Designing an antibody Fv against a Bacteroidales HEAT repeat protein

The target is a HEAT repeat domain-containing protein from Bacteroidales, possibly just one domain of it.

Target sequence: MDYSKKLSDLESIVRSCLMTDEDISFCNKLLLMLTMSSGNPEWVENLCIEIIKSQRNIELRGLAITCIGHLARIHGKINHKNVLTALTSVMDNAELSGRAEDAISDIEMFVKK

Starting binder: VH: QVQLVQSGAEVKKPGSSVKVSCKASGYSFEYRNMHWVRQAPGQGLEWMGWIIPYDDDTQYNEKFKGRVTITADKSTSTAYMELSSLRSEDTAVYYCARSAKYPWYWGQGTTVTVSS VL: DIQMTQSPSSLSASVGDRVTITCKASQNIRTFLAWYQQKPGKAPKSLISSASSLQSGVPSRFSGSGSGTDFTLTISSLQPEDFATYFCQQSKSSPKTFGQGTKVEIK

In silico complex, binder last:
Amino acid sequence: MDYSKKLSDLESIVRSCLMTDEDISFCNKLLLMLTMSSGNPEWVENLCIEIIKSQRNIELRGLAITCIGHLARIHGKINHKNVLTALTSVMDNAELSGRAEDAISDIEMFVKK
Amino acid sequence: QVQLVQSGAEVKKPGSSVKVSCKASGYSFEYRNMHWVRQAPGQGLEWMGWIIPYDDDTQYNEKFKGRVTITADKSTSTAYMELSSLRSEDTAVYYCARSAKYPWYWGQGTTVTVSS
Amino acid sequence: DIQMTQSPSSLSASVGDRVTITCKASQNIRTFLAWYQQKPGKAPKSLISSASSLQSGVPSRFSGSGSGTDFTLTISSLQPEDFATYFCQQSKSSPKTFGQGTKVEIK
């Protein structure tokens, strides 16, 4: 049995859940859990970026923004270009821009350029 | 602390253009929207558009129909608003303003007078 | 475009009076509304954001309320420095739009 393929399949299932599942409360809990405890923060960061750019529920998109700030604080590094492109893309959205500003401030405080 | 310092007053003739500058300090200039708003004498405020300096993404108030161009220079933390084909009704105070989670921060204003 | 309508357009009041200014949006803007004070020849000064959040350094006699389409700015006890023009601004969608202003004059 190929364990690398099993892990990739699980990650695909988790991404599909977060991108499509109607239970927003469940999705929020799942995303927070991944952010706080995943051993693969780069994968979680990419997932947050996907959610931010998506047409998902605004509350889940907002949480993904906040989770970017958490990853910056926990790990002290992020993919600057990908993350800042995503955060600036929601600055014209009144529902999300405040959280995006908070996440940028976290990055400025906890991530060395 | 956030500061927005604008260029000085201008007197222009109808049909010409004006370019107003807004130098920002006290925050990460490239990652926040910069808005331009004007106020004609004795009148209310009118939103003209915004730019995100990070990728030069802009949005304009349709009312100005391509007469306004908003740009940014990240190396000097300076935003610019150029208004072309000036008319007497363009006489106003022009403000830059940074949007924020809390209220906007405003520049001091630039008076543009259009007269023949 | 979201139209913002303020009422009244002007009012006269005495020091110590309670002043109430209203702002009505043509569409639901939830709480994405700010209040500004502007004195002649000066840039607008931020008072209230998110309909009710008082800005740092703004006296507690200023308060804001409302959500959806109907919003209120209240000055509980008018002071001499409060004679100015006040206006609301929606930030829900572009173009960002402002109320026409309410001039508060001394009587």

The site spans helical residues from K81 to T88 and from G98 to E108, with loop residues M91, D92, A94 and E95 between them. Binder residues carry H: or L: for the heavy or light chain, target residues have no prefix, and numbering is sequential along each chain. All structures and binding effects here come from computation, not measurement. Each round is compared with the reference, the best design so far.

1. What is the verdict on H:Y54K/H:S99L, given that H:Y54 lies against L84, T85 and T88 and hydrogen-bonds to T85 and the K81 backbone, while H:S99 grazes E101? A large predicted hindrance. The variant cannot be placed reliably. Losing the ring may be responsible, though the leucine could contribute.

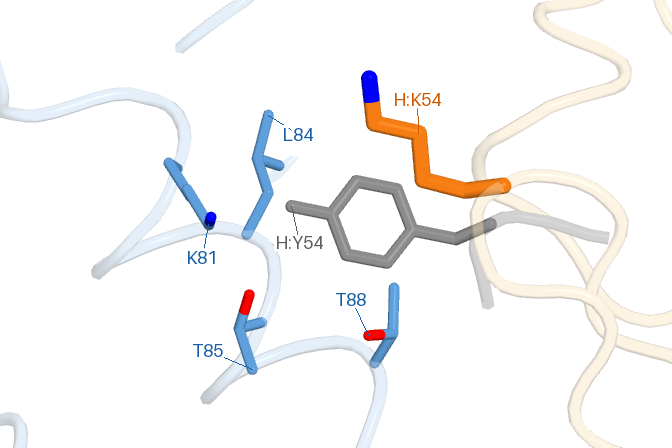
H:Y54K overlaid on the earlier pose near K81, L84, T85 and T88, with the old side chain gray, the new one orange and target residues blue. In every panel, a dashed line is a polar contact in that particular model; the text goes by what most predictions agree on, which may be fewer bonds.

2. H:P53 has no steady target contact, and L:S91 only brushes A94. Would H:P53A/L:S91Y be a step backward? No, a predicted step forward, and it becomes the reference. Neither position gains contacts, but H:R32 now forms a salt bridge with E101, and H:W50 and L:K96 bond with D92, while H:K101 loses its backbone bond to E101 and L:R30 its packing on E95. The benefit may be indirect.

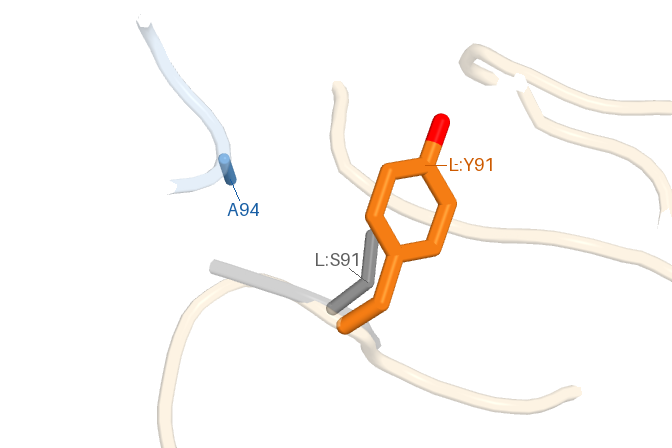
L:S91Y beside A94.

3. H:Y31 rests on L84, T88 and I104, and L:S94 hydrogen-bonds to D92. Is binding gained or reduced with H:Y31G/L:S94E? Greatly reduced, the prediction says, and no dependable pose emerges. Glycine probably leaves the patch uncovered, and glutamate may repel D92.

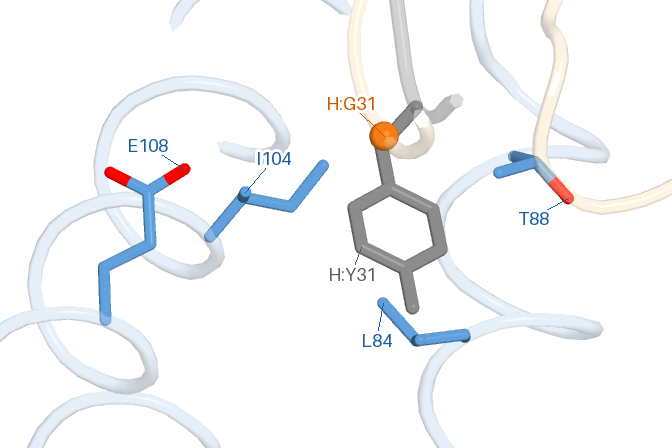
H:Y31G with L84, T88, I104 and E108.

4. H:Y54 covers L84, T85 and T88, and L:F32 covers A94 and E95. Is H:Y54R/L:F32Y a gain-of-affinity change? No, it reduces predicted affinity. L:Y32 keeps the same partners. H:R54 hydrogen-bonds to T85 and the K81 backbone but leaves T88, and a new bond from H:D55 to T88 apparently fails to compensate.

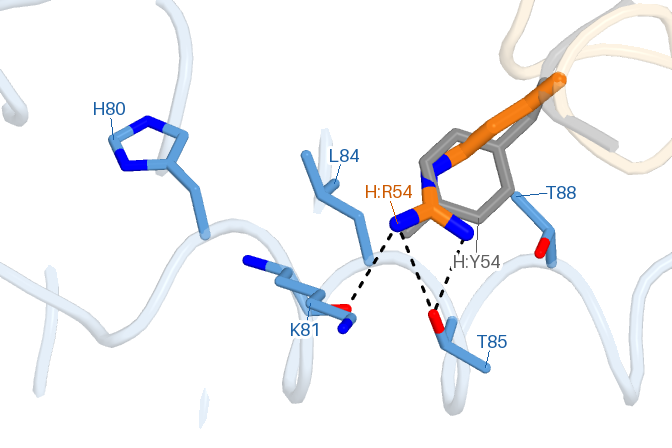
H:Y54R with K81, L84, T85 and T88.

5. How would binding shift with H:Y31H/L:S94D, which replaces the ring on L84, T88 and I104 and the serine bonded to D92? It would be expected to weaken. The smaller histidine misses T88, and D92 loses its bonds to L:94, H:W50 and L:K96. The aspartate plausibly disrupts that network by adding a like charge.

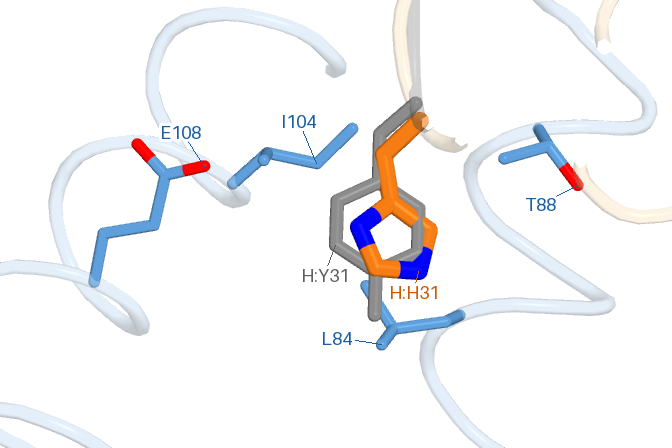
H:Y31H with L84, T88, I104 and E108.

6. H:Y54 sits on L84, T85 and T88, and H:K101 touches E101 and pairs with D102. H:Y54G/H:K101N: keep or toss? Toss; modelled binding worsens sharply. No convincing complex forms, perhaps because ring packing and a salt bridge disappear together.

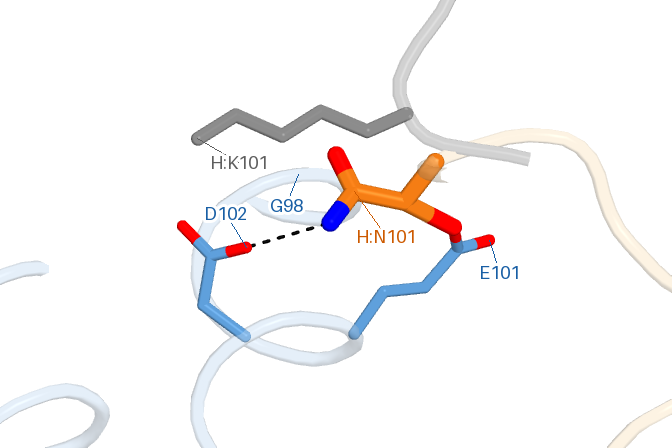
H:K101N with G98, E101 and D102.

7. H:S28 hydrogen-bonds to E108, and H:Y54 still covers L84, T85 and T88. Is H:S28M/H:Y54K a help, a hindrance or neither? A major hindrance, as computed. Methionine reaches L84 and holds E108 through its backbone, but lysine only skims T85. The missing ring is the likelier cause, consistent with round 1.

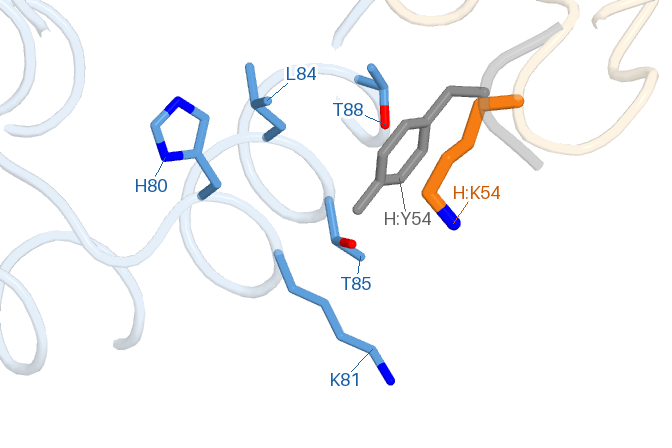
H:Y54K with K81, L84, T85 and T88.

8. H:R32 forms salt bridges with E101 and E108, H:K101 pairs with D102, and L:Y91 brushes A94. Would H:R32Y/H:K101R/L:Y91L be a step backward? No, the prediction is more like standing still, so the reference stays. H:Y32 lies against M91 and E101, H:R101 keeps the D102 bridge, and leucine still just brushes A94. New packing may offset the lost charge pairs.

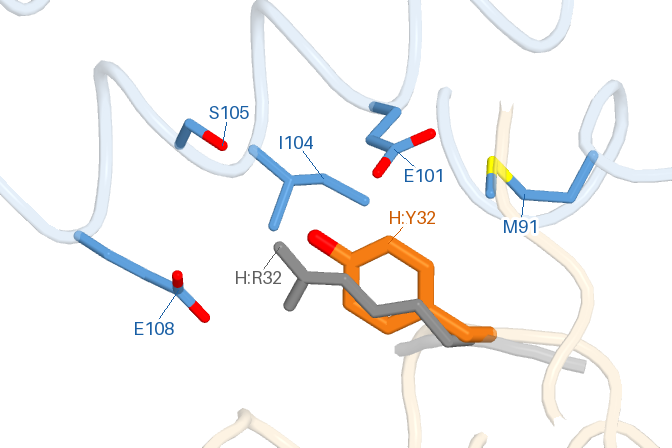
H:R32Y with M91, E101, I104 and E108.

9. H:N33 grazes M91, H:Y54 covers its patch and bonds to T85, and H:A100 has no lasting contact. Is binding gained or reduced with H:N33L/H:Y54F/H:A100S? Gained, by prediction, and this is the new reference. Leucine settles against M91 and D92, serine hydrogen-bonds to E101, and phenylalanine still covers L84, T85 and T88. The tyrosine hydroxyl seems dispensable, though no single mutation can claim the gain.

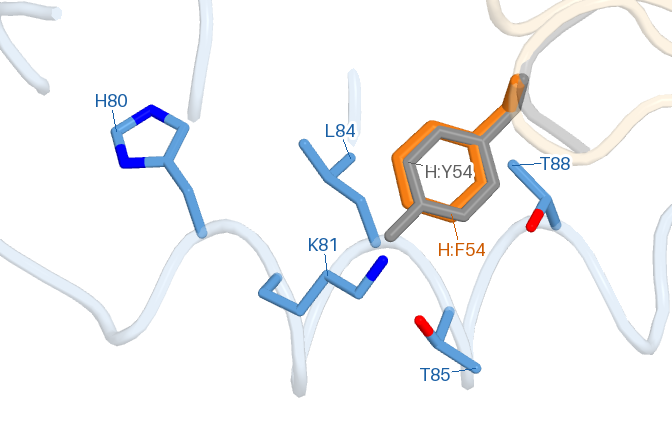
H:Y54F with K81, L84, T85 and T88.

10. H:S28 bonds to E108, H:K101 engages G98, E101 and D102, and L:F32 covers A94 and E95. Does H:S28H/H:K101R/L:F32W raise affinity? No, computed affinity falls. Arginine and tryptophan keep the old partners, but histidine touches E108 without a hydrogen bond, and E101 loses its bonds to H:R32 and H:S100. Those polar losses may explain the decline.

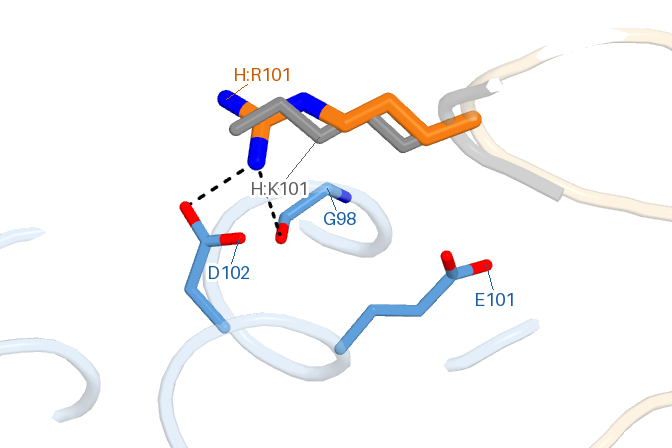
H:K101R with G98, E101 and D102.

11. H:Y31 covers L84, T88 and I104 and now bonds to K113, while H:S100 bonds to E101. How would binding shift with H:Y31F/H:S100D? It is predicted to weaken greatly. Phenylalanine retains only L84 and I104, and aspartate puts a negative charge beside E101. Repulsion is a likely cause, though the lost hydroxyl may also matter.

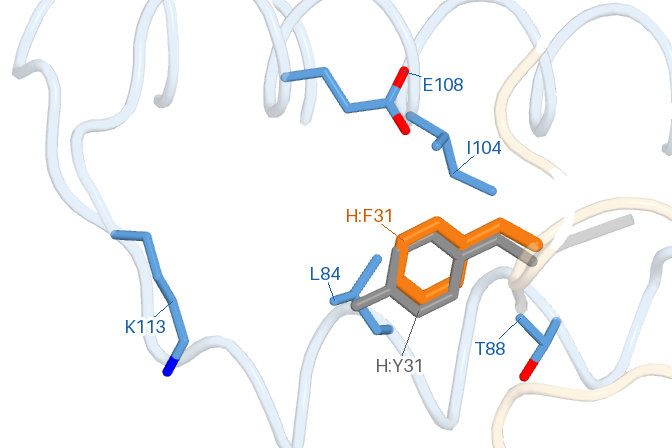
H:Y31F with L84, T88, I104 and K113.

12. H:R32 pairs with E101, H:L33 meets M91 and D92, and H:I52 meets T88 and M91. H:R32Y/H:L33F/H:I52F: keep or toss? Toss; predicted binding is far worse, with no trustworthy pose. So many rings may overcrowd the space around M91.

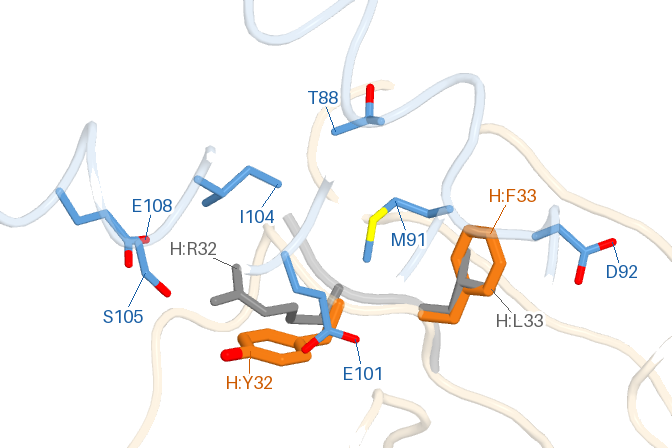
H:R32Y/H:L33F overlaid on the earlier pose near T88, M91, D92 and E101.

13. What is the verdict on H:Y31W/H:R32S/L:R30K, which changes the ring on L84, T88 and I104 and the arginines paired with E101 and E95? A severe predicted hindrance. The binder's placement becomes uncertain. Tryptophan may be too bulky for the patch, and serine too short to reach E101.

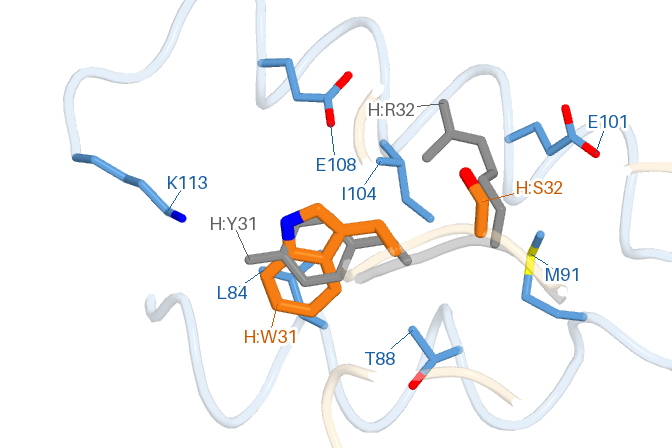
H:Y31W/H:R32S overlaid on the earlier pose near L84, T88, E101 and I104.

14. Would H:R32Y/L:R30K, replacing the same arginines at E101 and E95, be a step backward? No, a modelled step forward, and it becomes the reference. Tyrosine lies against M91 and E101, while lysine keeps the E95 salt bridge and adds packing there. Either could supply the gain, which suggests that their companion mutations drove the losses in rounds 12 and 13.

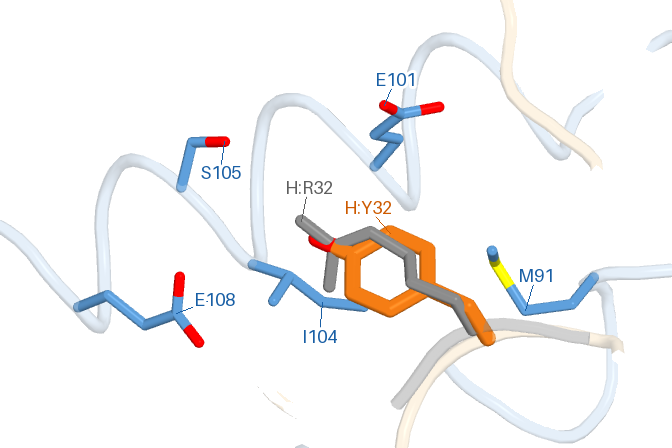
H:R32Y with M91, E101, I104 and E108.

15. L:T31 makes no consistent contact, and L:K92 hardly reaches A94. Is binding gained or reduced with L:T31K/L:K92L? Neither; it is predicted to be about the same, and the reference stands. Contacts are unchanged, probably because both positions lie at the fringe of the interface.

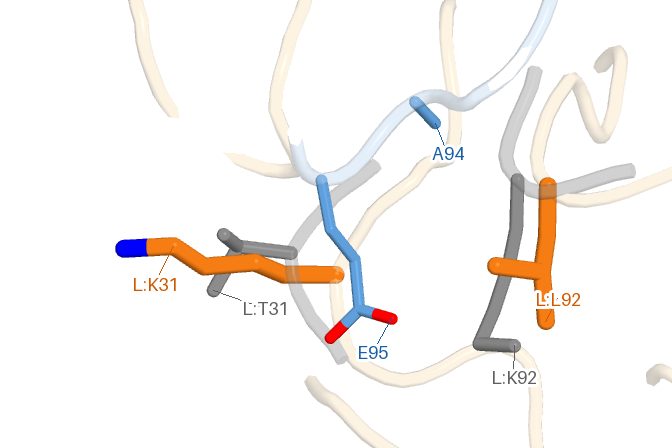
L:T31K/L:K92L with A94 and E95.

The best design is that of round 14, predicted to bind far better than the start, with a confidently modelled interface. It carries H:R32Y/H:N33L/H:P53A/H:Y54F/H:A100S/L:R30K/L:S91Y.

Final binder: VH: QVQLVQSGAEVKKPGSSVKVSCKASGYSFEYYLMHWVRQAPGQGLEWMGWIIAFDDDTQYNEKFKGRVTITADKSTSTAYMELSSLRSEDTAVYYCARSSKYPWYWGQGTTVTVSS VL: DIQMTQSPSSLSASVGDRVTITCKASQNIKTFLAWYQQKPGKAPKSLISSASSLQSGVPSRFSGSGSGTDFTLTISSLQPEDFATYFCQQYKSSPKTFGQGTKVEIK

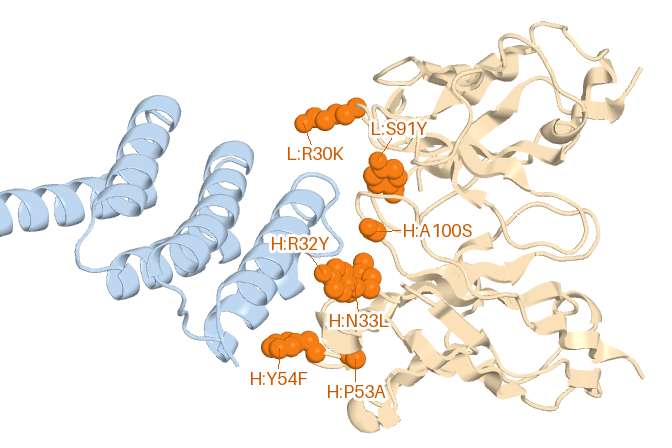
The final complex, with the target pale blue, the binder pale orange and side chains that differ from the start as orange spheres.

Against this target, the predictions favor aromatic rings over the helical patch of L84, T85, T88 and I104: tyrosine at H:31, and phenylalanine or tyrosine at H:54. Around M91 they favor the ring of H:Y32 alongside aliphatic H:L33 and H:I52, with L:F32 covering A94 and E95.

They also favor hydrogen-bond donors and positive charges facing the target's acids. H:S28 serves E108, H:R98 and H:S100 serve E101, H:K101 serves D102, and L:K30 serves E95, while H:W50, L:S94 and L:K96 surround D92.

The predictions argue against acidic residues at H:100 or L:94, glycine or positive side chains at H:54, replacing H:Y31, and crowding M91 with more rings. Because every round combined mutations, these preferences for individual positions remain inferences.